# Side-chain replacements in a minibinder against a Nocardia phosphopantetheine-binding protein

The target is a phosphopantetheine-binding protein from Nocardia.

Target sequence: MSLRPPGRPPTLDEVRATLAAVLQREPEQIPENADLLDLGLDSLGMLRVINLWRRAGIRMALEDFTAEPTLAAWARHTRTSTDGPAHELETRTP

Starting binder sequence: PPEELLSPRERVQRRLHLFLADFVRNVERLIRRGRHAEAAEYIAAVGEILEPYLTTERGRRAGRRFMRVVRESDDVRLHMRLFKEVIRQLP

Here is the predicted structure of the unmutated complex.
């Protein structure tokens, strides 16, 4: 049984590991709600993350990366951008 | 008045502008230090990310010209000039 199909959004731990590698920190040093810019993430580091996710088929609007630059927010945005089409924010109503 | 007077959309747009300004600054630093290939890679990456936001005919033309130059030229200063034209089509 396949554990996960390709193209699924990253888990919180996967997002944390990616940010840790880009920031050259241990994953435990990245609190979920800390401002990533205060931790040293500049525009080039942000781009490395964005590019990795775009190549994996993860679609987030650039505004989503910049509005709330935190581990928790980025992980949340990767999950809410699930339907494949590129678009900014899409709220779901029943 | 403080940032709280901006609508959520205006706040996001301002932060995007600040991101792009910081990006241009960082890439220009790379170019000054002679790290042209690295700068070109970053310019191409952001240009590709911005492509969906080019919704006018003028913006799409700027984007196509930019991407052609990125593929066909190693002149990073030309890449940056055309990238700035792409940015002008956004905010």

Every structure and every effect on binding below is a computed prediction, with nothing measured.

## The middle of helix 1 and target Ser43

Applied to the starting design, our first template, N26Y is predicted to strongly disfavor binding. Binder Asn26 hydrogen bonds to target Ser43 and rests against target Leu44. With tyrosine there, the complex cannot be modelled reliably, so there are no new contacts to read. The ring is probably too bulky, and its hydroxyl too far out, to stand in for the short amide.

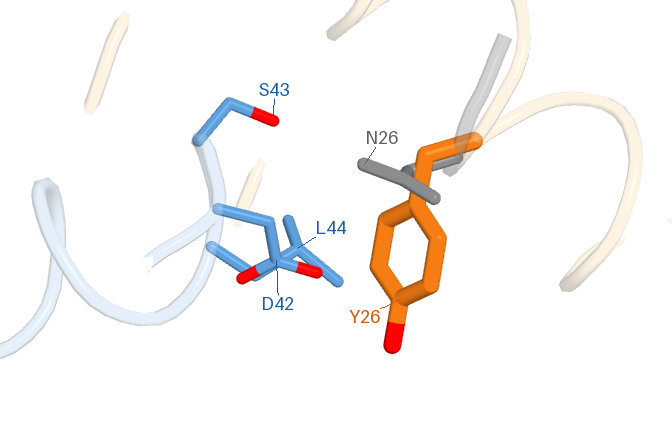
N26Y laid onto the template's pose, with the old side chain gray, the new one orange, and target Asp42, Ser43 and Leu44 blue. Each close-up shows one of several predicted models, with close polar atoms joined by dashes; the text counts only contacts that most of the models share.

With D22Y, predicted affinity is greatly diminished versus the template. Binder Asp22 sits against target Ser43 and hydrogen bonds to both its backbone and its side chain, while the tyrosine candidate has no dependable placement. A compact carboxylate can accept bonds from a backbone NH and a nearby hydroxyl together, which a phenol is unlikely to manage.

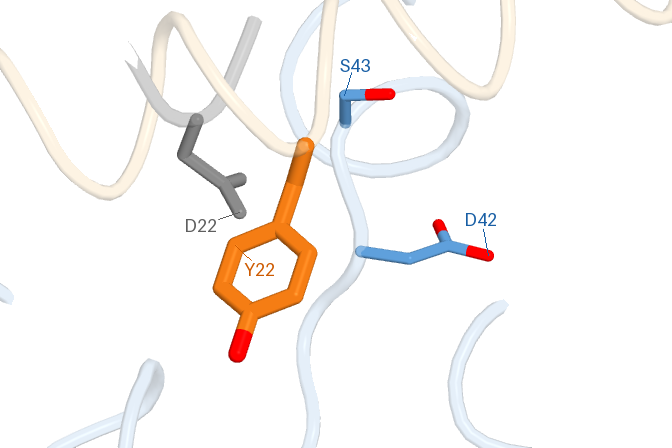
D22Y beside target Asp42 and Ser43.

F19I loosens the binder's modelled hold on the target. Binder Phe19 lies across target Ser43, Met46, Leu62 and Thr66, whereas isoleucine reaches only Met46 and Thr66. Binder Arg15 also loses its hydrogen bond to the backbone of target Ala67. The shorter, branched side chain seems unable to span the patch that the ring covers.

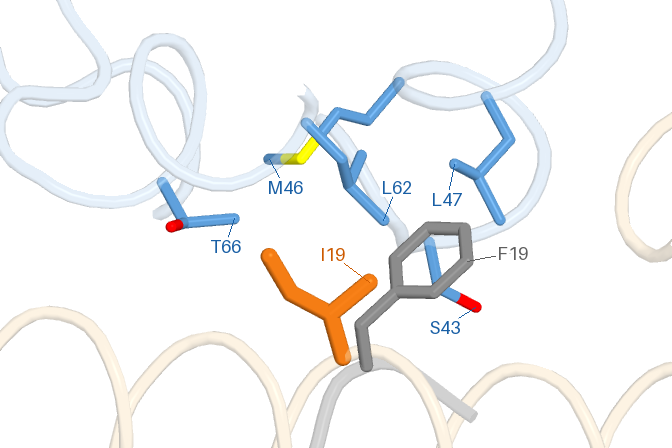
F19I among target Ser43, Met46, Leu47, Leu62 and Thr66.

The affinity predicted for N26I trails that of the template. Isoleucine touches target Ser43 and Leu44, but its side chain cannot make the asparagine's hydrogen bond, and the binder shifts. Binder Glu41 now hydrogen bonds to target Asn51, and binder Glu48 meets target Arg54. Meanwhile, binder Arg15 loses its contact with target Thr66 and its bond to the target Ala67 backbone, and binder Asp22 loses its bond to the Ser43 backbone. Together with N26Y, this suggests that a small polar side chain here helps keep helix 1 in register.

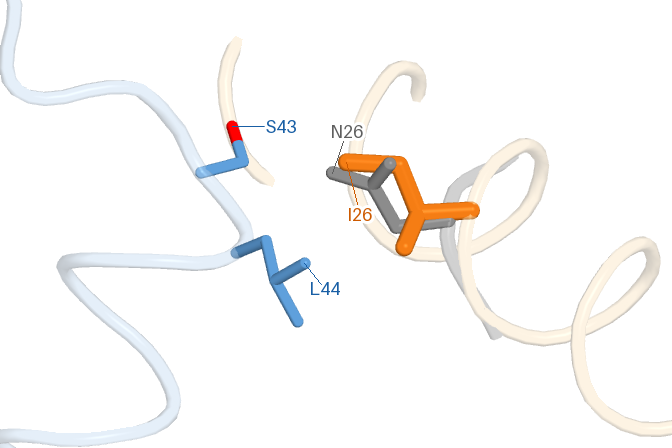
N26I near target Ser43 and Leu44, with the old binder laid onto the new pose.

## Helix 2 opposite target Leu44 and Leu47

All told, the Y42A candidate is predicted to bind more strongly, and it becomes the template. Binder Tyr42 leans on target Leu44 and Leu47. Alanine only grazes them, but binder Ala45, a turn along the helix, comes into contact with Leu47. Removing the ring may let helix 2 settle against that leucine in this particular background.

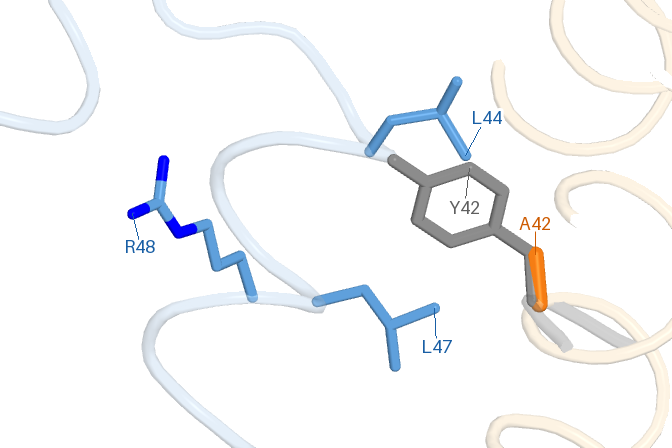
Y42A opposite target Leu44, Leu47 and Arg48.

## Helix 1 at positions 19 and 22

The F19G candidate is modelled as engaging the target far less strongly than the new template does. Glycine removes the whole side chain that covers target Ser43, Met46, Leu62 and Thr66, and no trustworthy arrangement of the complex emerges. An unfilled hydrophobic patch is the likely cause, perhaps compounded by glycine's tendency to destabilize helices.

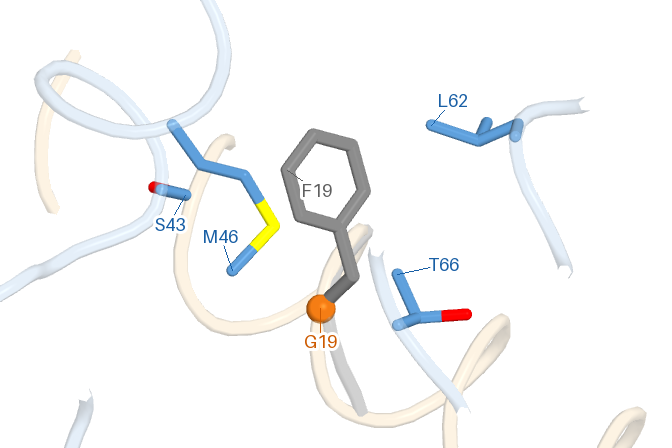
F19G laid onto the template's pose, with target Ser43, Met46, Leu62 and Thr66.

Applied to the template, D22T heavily disfavors predicted binding. Where binder Asp22 grips the backbone and hydroxyl of target Ser43, threonine leaves the binder's position uncertain. Since a small polar residue fails here as tyrosine does, bulk alone is a poor explanation. The site appears to need the carboxylate's particular hydrogen-bonding geometry.

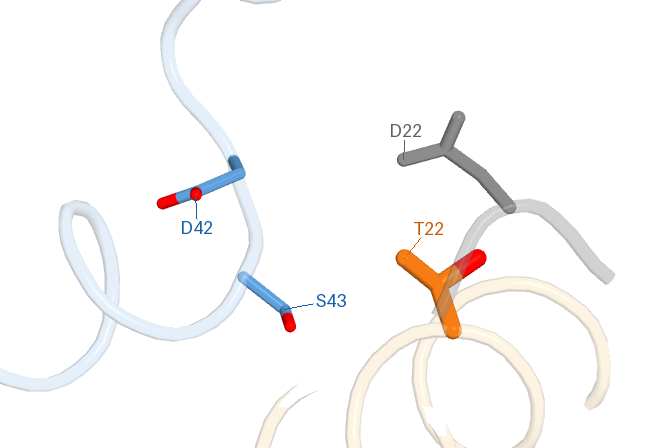
D22T beside target Asp42 and Ser43.

With F19M, computed affinity falls far below the template's. Methionine keeps target Met46 and Thr66 but gives up Ser43 and Leu62. Binder Arg15 leaves target Ala67 for a hydrogen bond to the Thr66 backbone. New contacts, binder Val12 with target Ala67 and binder Phe23 with target Leu47, do not compensate. A flexible hydrophobic chain is apparently no substitute for a broad, rigid ring.

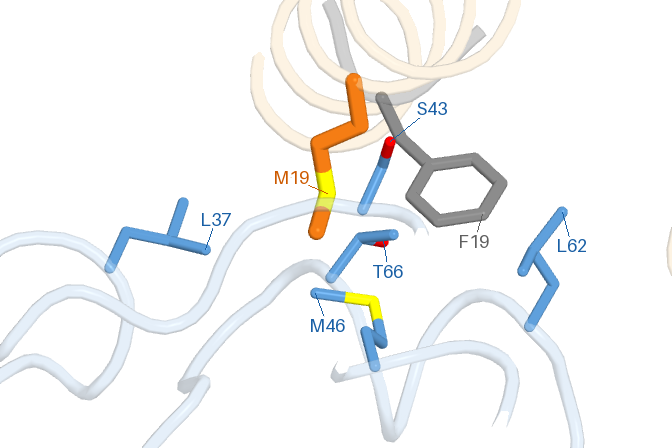
F19M among target Leu37, Ser43, Met46, Leu62 and Thr66.

## Early helix 1 and target Glu63

V12R tightens the binder's predicted hold and joins Y42A in the template. Binder Val12 simply rests against target Glu63. Arginine keeps that contact, extends to target Ala67, and forms salt bridges with target Glu63 and Asp64. A long, positively charged side chain plausibly suits this acidic edge better than a short hydrocarbon.

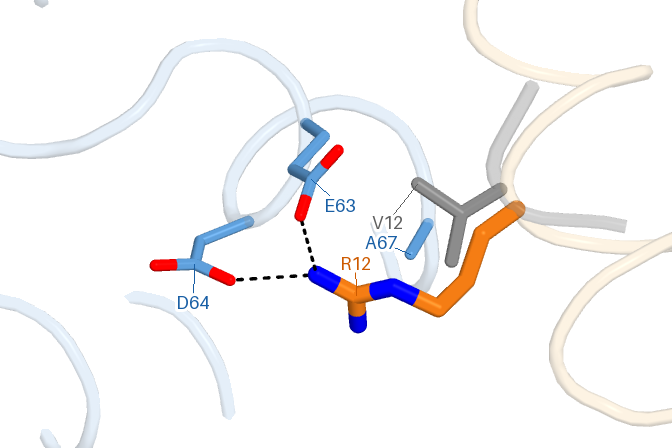
V12R near target Glu63, Asp64 and Ala67.

The affinity expected from R12L trails that of the updated template. Leucine still touches target Glu63, but the salt bridges and the Ala67 contact disappear, and binder Ile49 parts from target Arg54. Both valine and leucine rank below arginine, which points to charge, reach or both as the useful property.

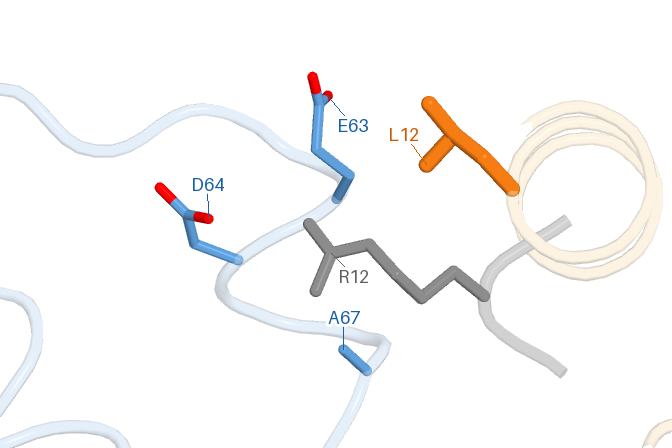
R12L near target Glu63, Asp64 and Ala67.

## Around target Leu62

On balance, the L50H candidate is predicted to bind about as well as the template, and it is not carried forward. Binder Leu50 only brushes target Leu62, and histidine makes no lasting contact. Binder Phe19 and Phe23 pick up target Leu47, while binder Leu30 loses target Leu44. Position 50 seems too peripheral to matter much.

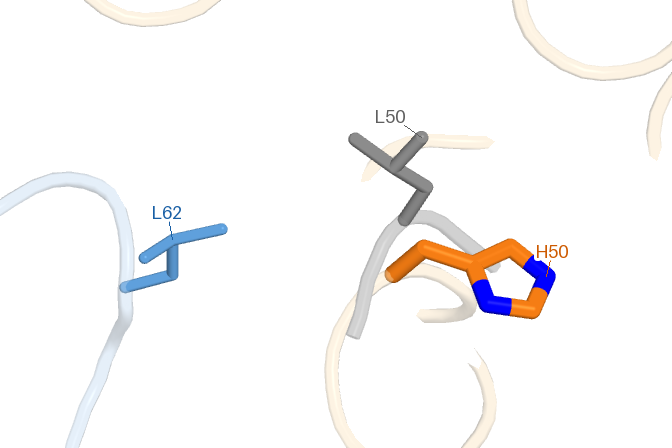
L50H near target Leu62.

F19I, now made on the Y42A+V12R template, engages the target far less strongly in the prediction. Isoleucine retains target Ser43, Met46 and Thr66 this time but again misses Leu62. Binder Phe23 gains target Leu47, binder Ile49 gains target Asn51, and binder Tyr53 bonds to the target Leu62 backbone. Binder Leu30 and Ala45 lose target Leu44 and Leu47, respectively. Neither isoleucine nor methionine reaches Leu62 from position 19, so that contact may be central to phenylalanine's advantage.

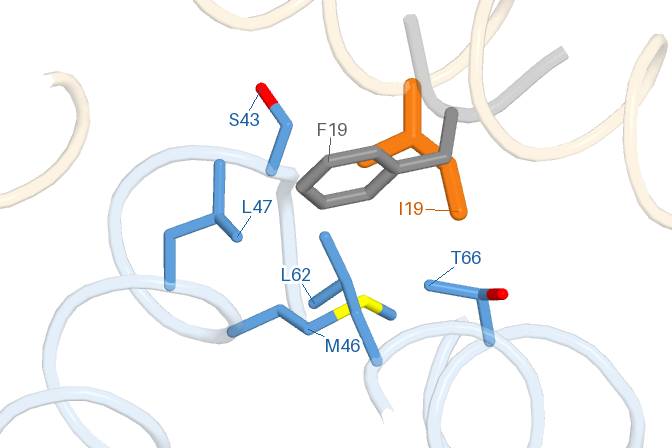
F19I with target Ser43, Met46, Leu47, Leu62 and Thr66.

Applied to the template, Y53H is roughly neutral for predicted binding, so tyrosine stays. Binder Tyr53 lies against target Glu63, while the smaller histidine just skims target Ala61, Leu62 and Glu63. Close packing at this position appears to contribute little.

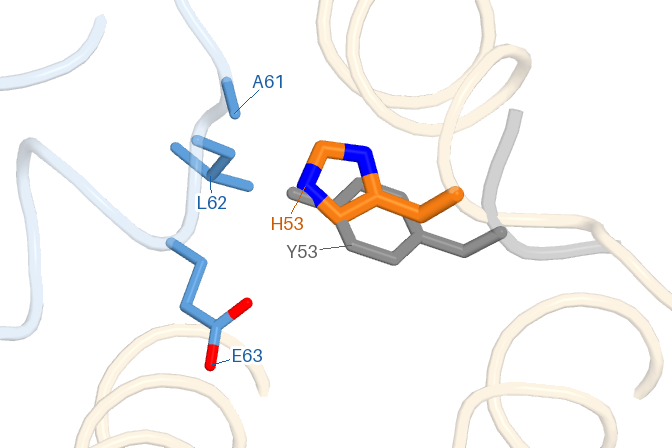
Y53H near target Ala61, Leu62 and Glu63.

With I49L, predicted affinity improves over the template, and the replacement is kept. Both side chains at binder position 49 contact target Arg54 and Leu62, so the contacts alone do not explain the gain. Leucine branches farther from the backbone and is generally more comfortable in a helix, either of which could help.

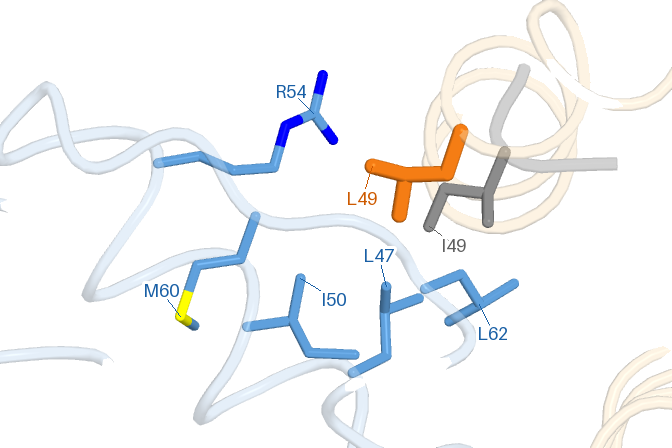
I49L among target Leu47, Ile50, Arg54, Met60 and Leu62.

## Binder position 42 and helices 3 and 4

A42Y leaves the modelled hold neither clearly tighter nor looser, and the template keeps alanine. The restored tyrosine turns glancing contacts with target Leu44 and Leu47 into full ones, while binder Leu16 loses target Glu63 and binder Leu30 loses target Leu44. Alanine's earlier advantage does not reappear with binder Arg12 and Leu49 present, so it probably depends on the surrounding sequence.

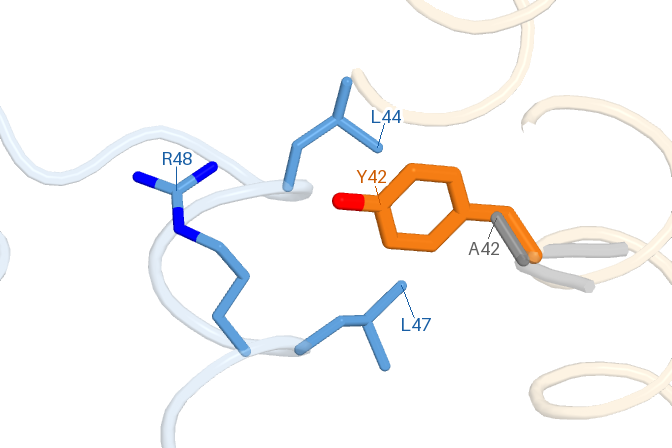
A42Y opposite target Leu44, Leu47 and Arg48.

The affinity computed for H79W about equals that of the template, which stays unchanged. Neither histidine nor tryptophan at this site on binder helix 4 makes sustained contact with the target, so the larger ring presumably has nothing to grip.

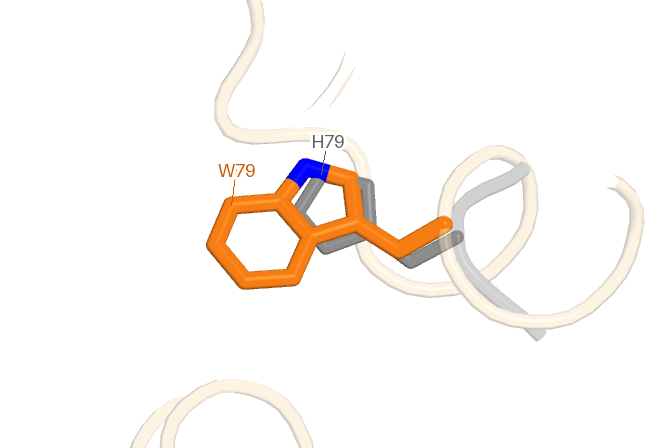
H79W, with no target residue close enough to draw.

All told, the R58M candidate is expected to bind much as the template does, and it is set aside. Binder Arg58, on helix 3, has no persistent partner on the target, and methionine finds none either. Losing a charge away from the interface seems to make little difference.

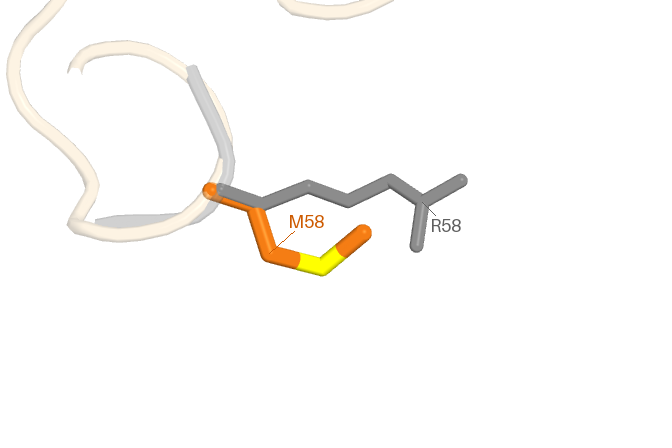
R58M, with no target residue close enough to draw.

## The interface as a whole

The best design is V12R+Y42A+I49L. Its predicted binding is far better than the starting design's, and its interface is modelled with confidence.

Final sequence: PPEELLSPRERRQRRLHLFLADFVRNVERLIRRGRHAEAAEAIAAVGELLEPYLTTERGRRAGRRFMRVVRESDDVRLHMRLFKEVIRQLP

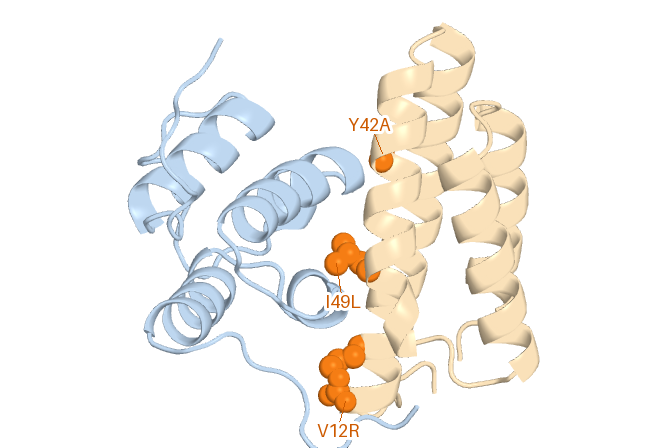
The final complex, with the target pale blue, the binder pale orange, and the side chains changed by V12R+Y42A+I49L as orange spheres.

The predictions favor a binder anchored by Phe19, Asp22 and Asn26 on helix 1. Phe19 supplies an aromatic ring spanning target Ser43, Met46, Leu62 and Thr66. Asp22 and Asn26 supply short hydrogen-bonding groups for target Ser43. In the final complex Asn26 also bonds to target Asp42, and Asp22 holds its place despite that residue's like charge.

Around this core, they favor leucine at binder position 49, against target Arg54 and Leu62, and arginine at position 12, near the acidic edge. The final model shows Arg12 touching target Ala67 without its earlier salt bridges, so treat those as tentative. Binder Leu16, Phe23, Leu30, Ala45 and Val46 cover the target's leucines, and binder Glu48 pairs with target Arg54, though no candidate tests these directly.

Binder positions 50, 53, 58 and 79 tolerate the replacements tried, and alanine at 42 helps or is neutral depending on context. For predicted binding, avoid aliphatic residues at 12, losing the ring at 19, and trading away the compact hydrogen-bonding side chains of Asp22 and Asn26.